Mutations in a minibinder against Salisediminibacterium thioredoxin

An exposed protein surface poses a problem of mixed chemistry: a binder must cover nonpolar groups while leaving polar and charged ones either in water or suitably paired. Here the surface belongs to thioredoxin from Salisediminibacterium, and the binder is a helical protein of 77 residues. All structures and effects on binding are computed estimates, untested by experiment.

Target sequence: MDAIQTMEELQTSVNDHEAYLLLIKTENCSVCEAVEEQINQGVLDEAELPIGKVRLKDIPEVSGEFLVFTSPTLILFLEGKEQWRGSRFVSYDEIIRIMKLWRS

Starting binder sequence: QSLKEAVIRLLERLRREVTDPEDREIISRAIKVVEHNPPMTPPQVVRIIRQLLENVFADDPEALALIDEFLRVLEQQ

Each mutant is made from, and compared with, the baseline, meaning the best design so far. The first baseline is the starting binder, which cannot be placed reliably on the target.

Mutant 1 changes isoleucine 26 to leucine and arginine 29 to histidine in helix 2, asparagine 37 to glycine in a loop, and glutamine 44 to threonine in helix 3. Against the baseline, it loses on predicted affinity. Its placement is also uncertain, so no contacts explain the loss.

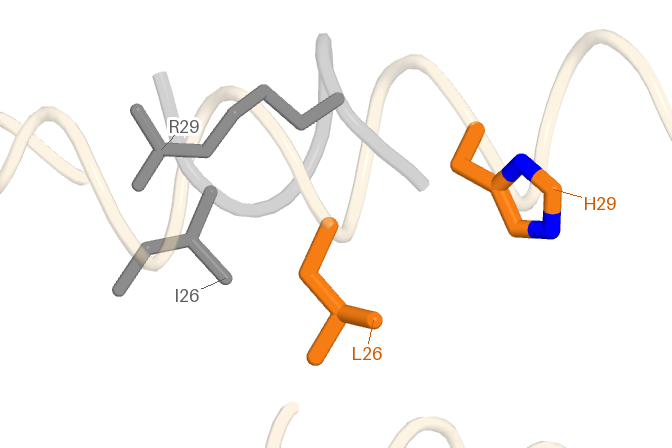
Isoleucine 26 to leucine and arginine 29 to histidine are overlaid, old side chains gray and new orange, with no target residue (blue in other close-ups) near enough to draw. Only one of the repeated predictions is pictured each time, with dashes for its possible hydrogen bonds; the text goes by what most predictions agree on, which may be fewer bonds.

Mutant 2 changes isoleucine 48 to methionine and asparagine 55 to aspartate, both in helix 3. There is reason to expect that the pair weakens binding. No dependable binding mode emerges, and both are dropped.

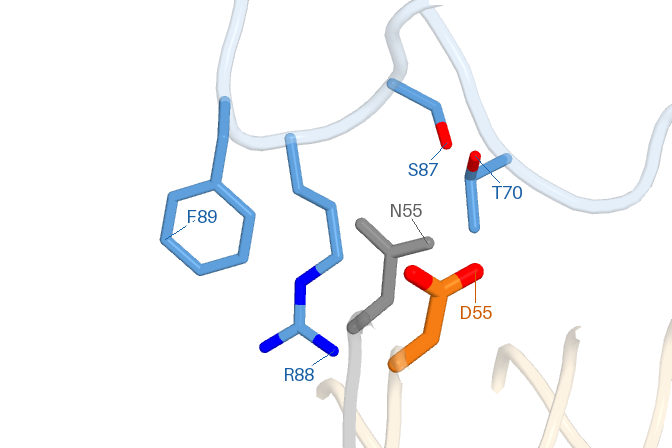
Asparagine 55 to aspartate is shown with target Thr70, Ser87, Arg88 and Phe89.

Mutant 3 changes asparagine 37 to histidine in the loop and arginine 47 to tryptophan in helix 3. It would seem that these leave modeled affinity lower. The interface stays undefined, offering no explanation.

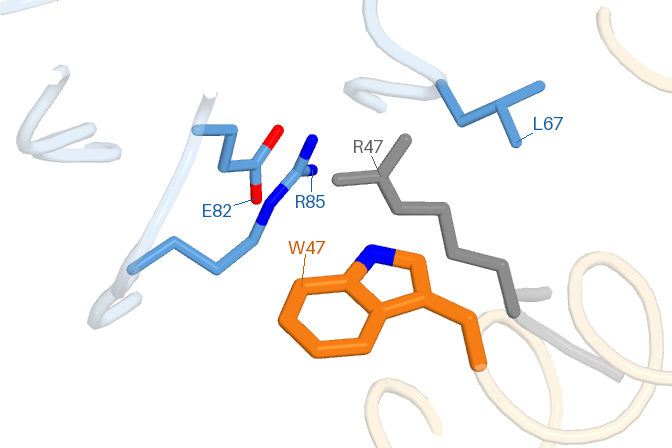
Arginine 47 to tryptophan is shown with target Leu67, Glu82 and Arg85.

Mutant 4 changes leucine 14 to valine in helix 1 and glutamine 44 to threonine. The affinity prediction is a decline from the baseline. Again no contacts can be assigned, and the starting sequence stands.

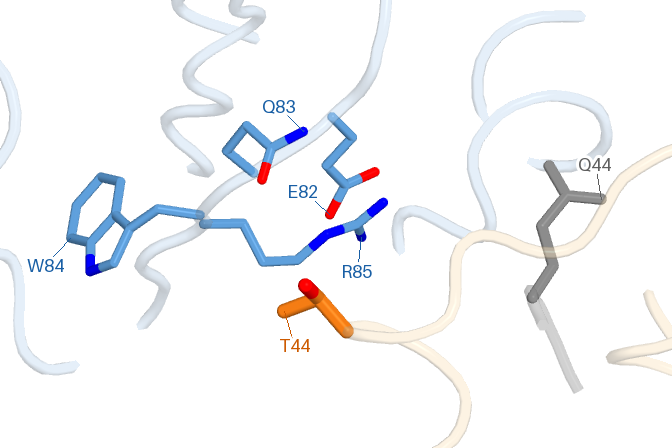
Glutamine 44 to threonine is overlaid beside target Glu82, Gln83, Trp84 and Arg85.

Mutant 5 changes arginine 29 to glutamine in helix 2 and glutamine 51 to isoleucine in helix 3. Against the baseline, it wins on predicted affinity by a wide margin, and both mutations are kept. A defined interface appears, with Gln29 against target Phe69 and Ile51 across target Leu67 and Phe69. Isoleucine plausibly shields these nonpolar loop residues from water, while removing arginine may ease the approach to a surface bearing arginines of its own. Neither mutation can be credited separately.

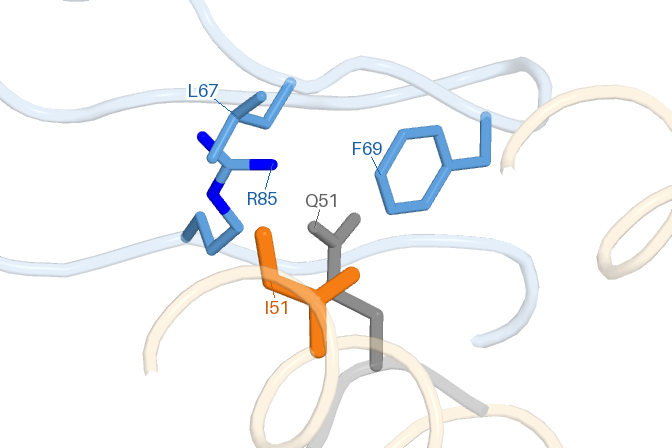
Glutamine 51 to isoleucine is shown with target Leu67, Phe69 and Arg85.

Mutant 6 changes asparagine 37 to glutamine, asparagine 55 to leucine, aspartate 59 to glycine in a loop, and aspartate 68 to glutamate in helix 4. Asn37 grazes target Gly64, Asn55 has a backbone hydrogen bond with target Arg88, and neither aspartate makes lasting contact. Binding is expected to be stronger, and all four are carried forward. Leu55 keeps the hydrogen bond and meets target Thr70, binder Leu52 now reaches target Phe69, and contacts at the other mutated positions are unchanged. Wider nonpolar coverage is a likely cause, although the leucine is not tested alone.

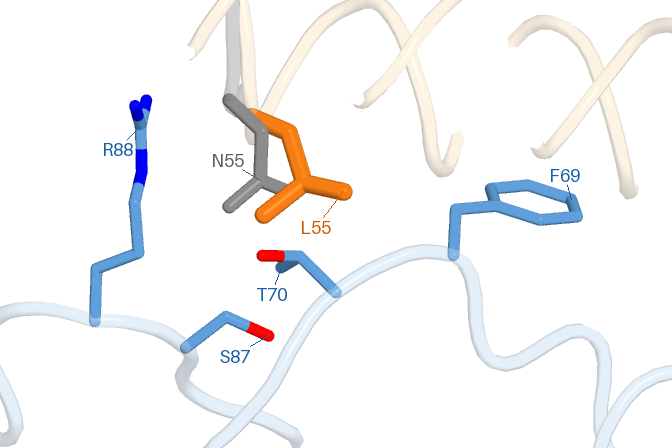
Asparagine 55 to leucine is shown with target Phe69, Thr70, Ser87 and Arg88.

Mutant 7 changes isoleucine 48 to alanine, shortening a side chain that rests on target Leu67 and Phe69. This appears to leave computed affinity lower, and the baseline stands. Ala48 reaches only Leu67. Binder Gln37 settles against target Gly64, but apparently does not make up for the lost contact with the aromatic ring.

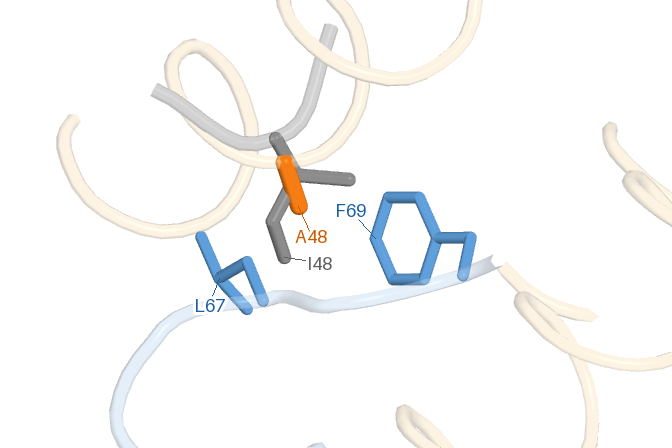
Isoleucine 48 to alanine is shown with target Leu67 and Phe69.

Mutant 8 repeats isoleucine 48 to alanine and adds methionine 40 to valine, at a loop position without persistent target contact. The prediction is a steep decline in affinity, and the binder loses its defined placement. Since alanine alone costs less, valine seems to add harm, perhaps because its branched side chain constrains the loop.

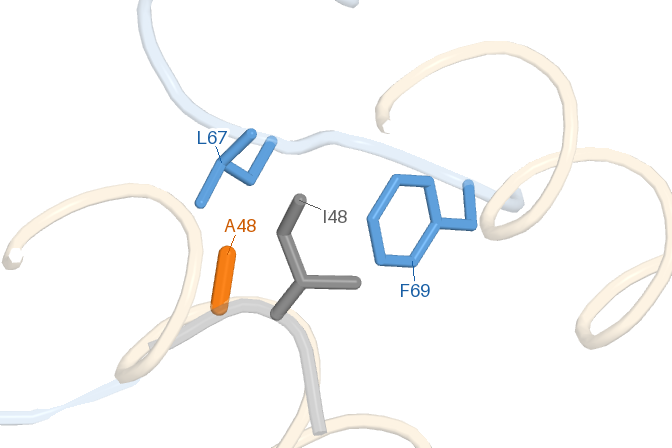
Isoleucine 48 to alanine is overlaid on the baseline complex beside target Leu67 and Phe69.

Mutant 9 changes arginine 47 to valine and isoleucine 48 to tyrosine. Arg47 lies against target Leu67 and forms a salt bridge with target Glu82, close to the like charge of target Arg85; Ile48 covers target Leu67 and Phe69. Against the baseline, this mutant loses heavily on predicted affinity. No reliable complex results. Valine cannot form the salt bridge, and tyrosine may crowd the nonpolar patch.

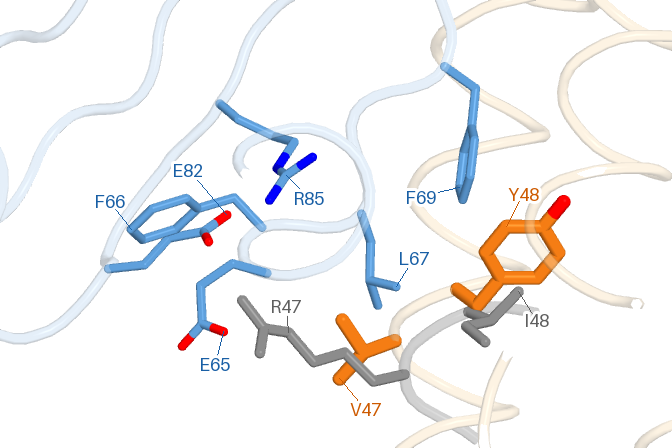
Arginine 47 to valine and isoleucine 48 to tyrosine are shown with target residues including Leu67, Phe69 and Glu82.

Mutant 10 changes glutamine 37 to lysine and leucine 55 to phenylalanine. Gln37 brushes target Gly64, while Leu55 contacts target Thr70 and Arg88. There is reason to expect much weaker binding, and the binding mode becomes uncertain. The rigid ring may not fit where leucine does, though the added charge could also contribute.

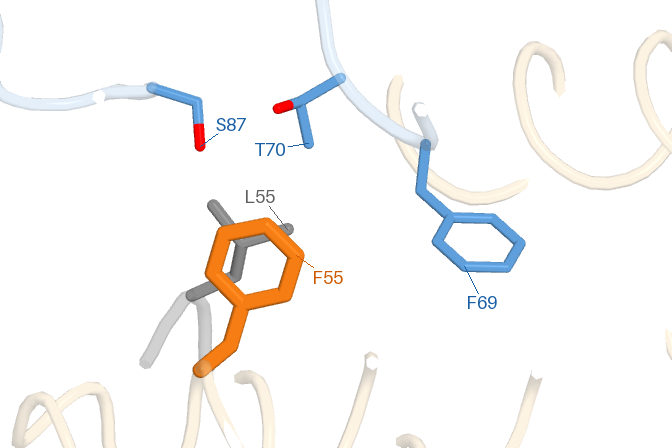
Leucine 55 to phenylalanine is shown with target Phe69, Thr70 and Ser87.

Mutant 11 combines isoleucine 48 to alanine with phenylalanine 57 to histidine. Ile48 touches target Leu67 and Phe69, whereas Phe57, in a loop, has no regular partner on the target. It would seem that the pair leaves modeled affinity higher, and both enter the baseline. As in mutant 7, Ala48 retains only target Leu67 and Gln37 closes on target Gly64. The different outcome points to His57, at least alongside alanine, but it makes no lasting target contact that would explain the gain.

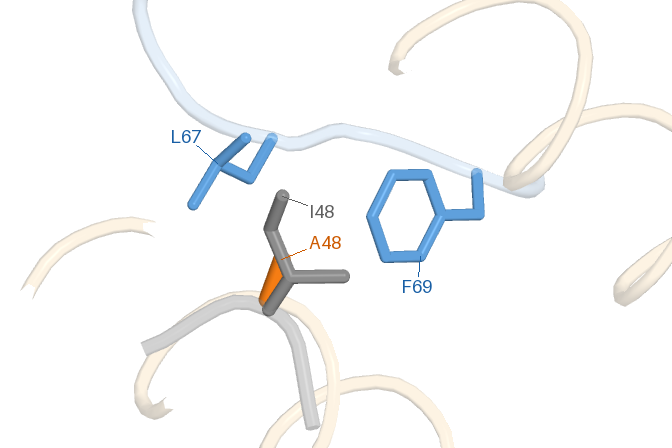
Isoleucine 48 to alanine is shown in this mutant with target Leu67 and Phe69.

Mutant 12 changes leucine 10 to arginine, lysine 32 to arginine, glutamine 37 to histidine and arginine 47 to lysine. The first two, in helices 1 and 2, lack steady target contacts; Gln37 hydrogen-bonds to the backbone of target Gly64, and Arg47 pairs with target Glu82. Predicted affinity shows a large decline, and the interface is no longer defined. Histidine and lysine may miss the geometry of those polar contacts, or a charge at position 10 may disturb the fold.

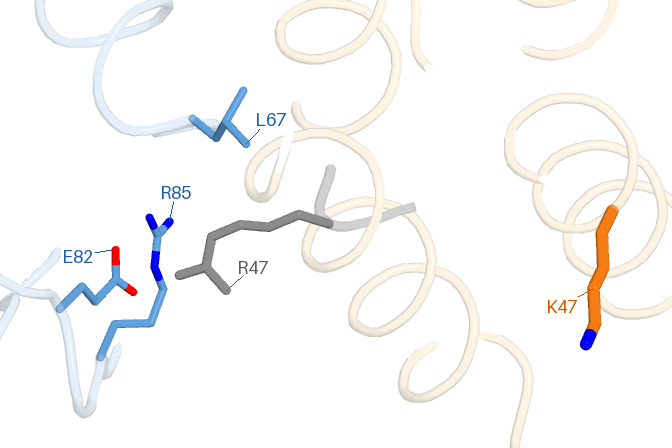
Arginine 47 to lysine is overlaid on the baseline complex beside target Leu67, Glu82 and Arg85.

Mutant 13 changes glutamate 22 to aspartate in helix 2, glutamine 29 to phenylalanine, arginine 47 to tyrosine and alanine 48 to glutamine. Glu22 and Arg47 form salt bridges with target Arg88 and Glu82, respectively; Gln29 meets target Phe69, and Ala48 target Leu67. Against the baseline, the mutant loses badly on computed affinity and cannot be placed with confidence. Shortening one charged residue, removing another and adding bulk could each contribute.

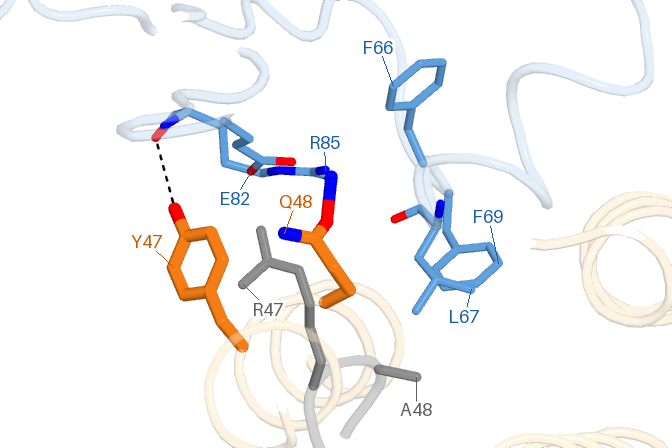
Alanine 48 to glutamine and arginine 47 to tyrosine are shown with target Phe66, Leu67, Phe69, Glu82 and Arg85.

Mutant 14 changes only isoleucine 51 to arginine, at a position touching target Leu67, Phe69 and Arg85. Binding is expected to be far weaker. Arg51 keeps those neighbors and gains a salt bridge with target Glu82, but brings its charge near target Arg85. Meanwhile, Arg47 loses its own bridge to that glutamate, and Gln37 its close fit against target Gly64. The mutation thus seems merely to trade one ion pair for another while putting charge on a nonpolar patch.

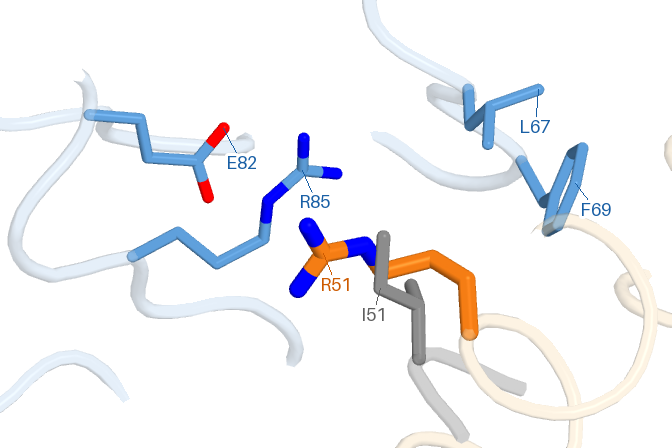
Isoleucine 51 to arginine is shown with target Leu67, Phe69, Glu82 and Arg85.

Mutant 15 changes glutamate 17 to valine, at a helix 1 position with no sustained target contact. This appears to leave predicted affinity higher, and it is kept. Val17 does not engage the target either, so contacts do not explain the gain; an indirect effect on the binder's charge or fold is possible.

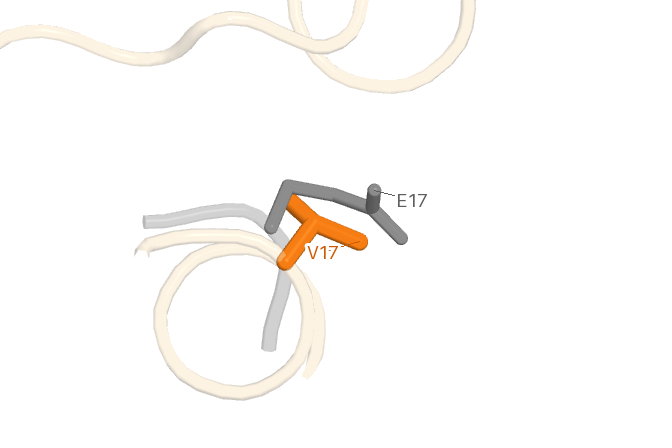
Glutamate 17 to valine is shown with no target residue near enough to draw.

Mutant 16 changes glutamine 29 to methionine, valine 33 to tryptophan, isoleucine 51 to leucine and leucine 55 to tryptophan. All four original residues, on helices 2 and 3, touch target Phe69, and Val33 also meets target Ser63. The affinity prediction is a sharp decline from the baseline, with no dependable complex. Two tryptophans may overfill the space around the target's ring, although the individual effects cannot be separated.

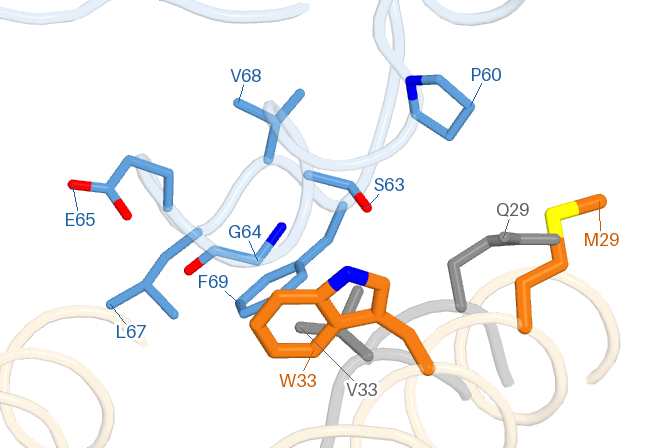
Valine 33 to tryptophan and glutamine 29 to methionine are overlaid on the baseline complex near target residues including Ser63, Gly64 and Phe69.

The best design is mutant 15, which also carries the mutations of mutants 5, 6 and 11 and is predicted to bind far better than the start.

Final binder sequence: QSLKEAVIRLLERLRRVVTDPEDREIISQAIKVVEHQPPMTPPQVVRAIRILLELVHAGDPEALALIEEFLRVLEQQ

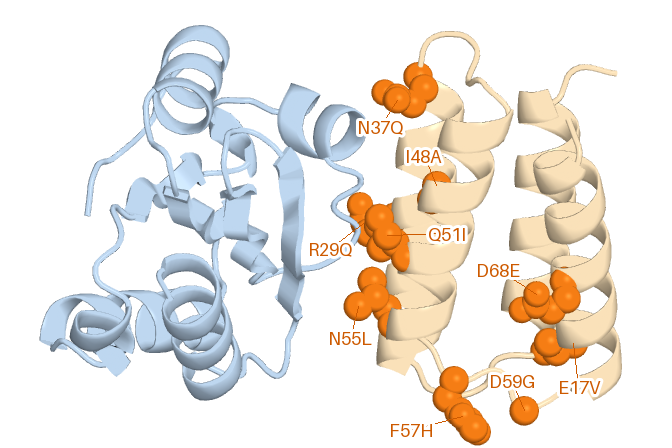
The final complex shows the target in pale blue and the binder in pale orange, with side chains that differ from the start as orange spheres.

The predictions favor a binder that covers target Leu67, Phe69 and Thr70 with small or medium, mostly aliphatic side chains: Ile26, Gln29, Ala30 and Val33 from helix 2, and Ala48, Ile51, Leu52 and Leu55 from helix 3. Position 51 favors isoleucine strongly over arginine. At position 48, isoleucine outperforms alanine in the direct comparison, and alanine is retained only in company with His57. Around this patch, the modeled interface pairs acidic Glu22 and Asp23 with target Arg88, basic Arg47 with target Glu82, and polar Gln37 with the backbone of target Gly64. Val17 and His57 are favored without any evident contact. Apart from arginine at 51, the predictions discourage replacing Arg47 and placing aromatic residues at binder positions 29, 33, 48 or 55, though these latter cautions rest on mutants with several changes at once.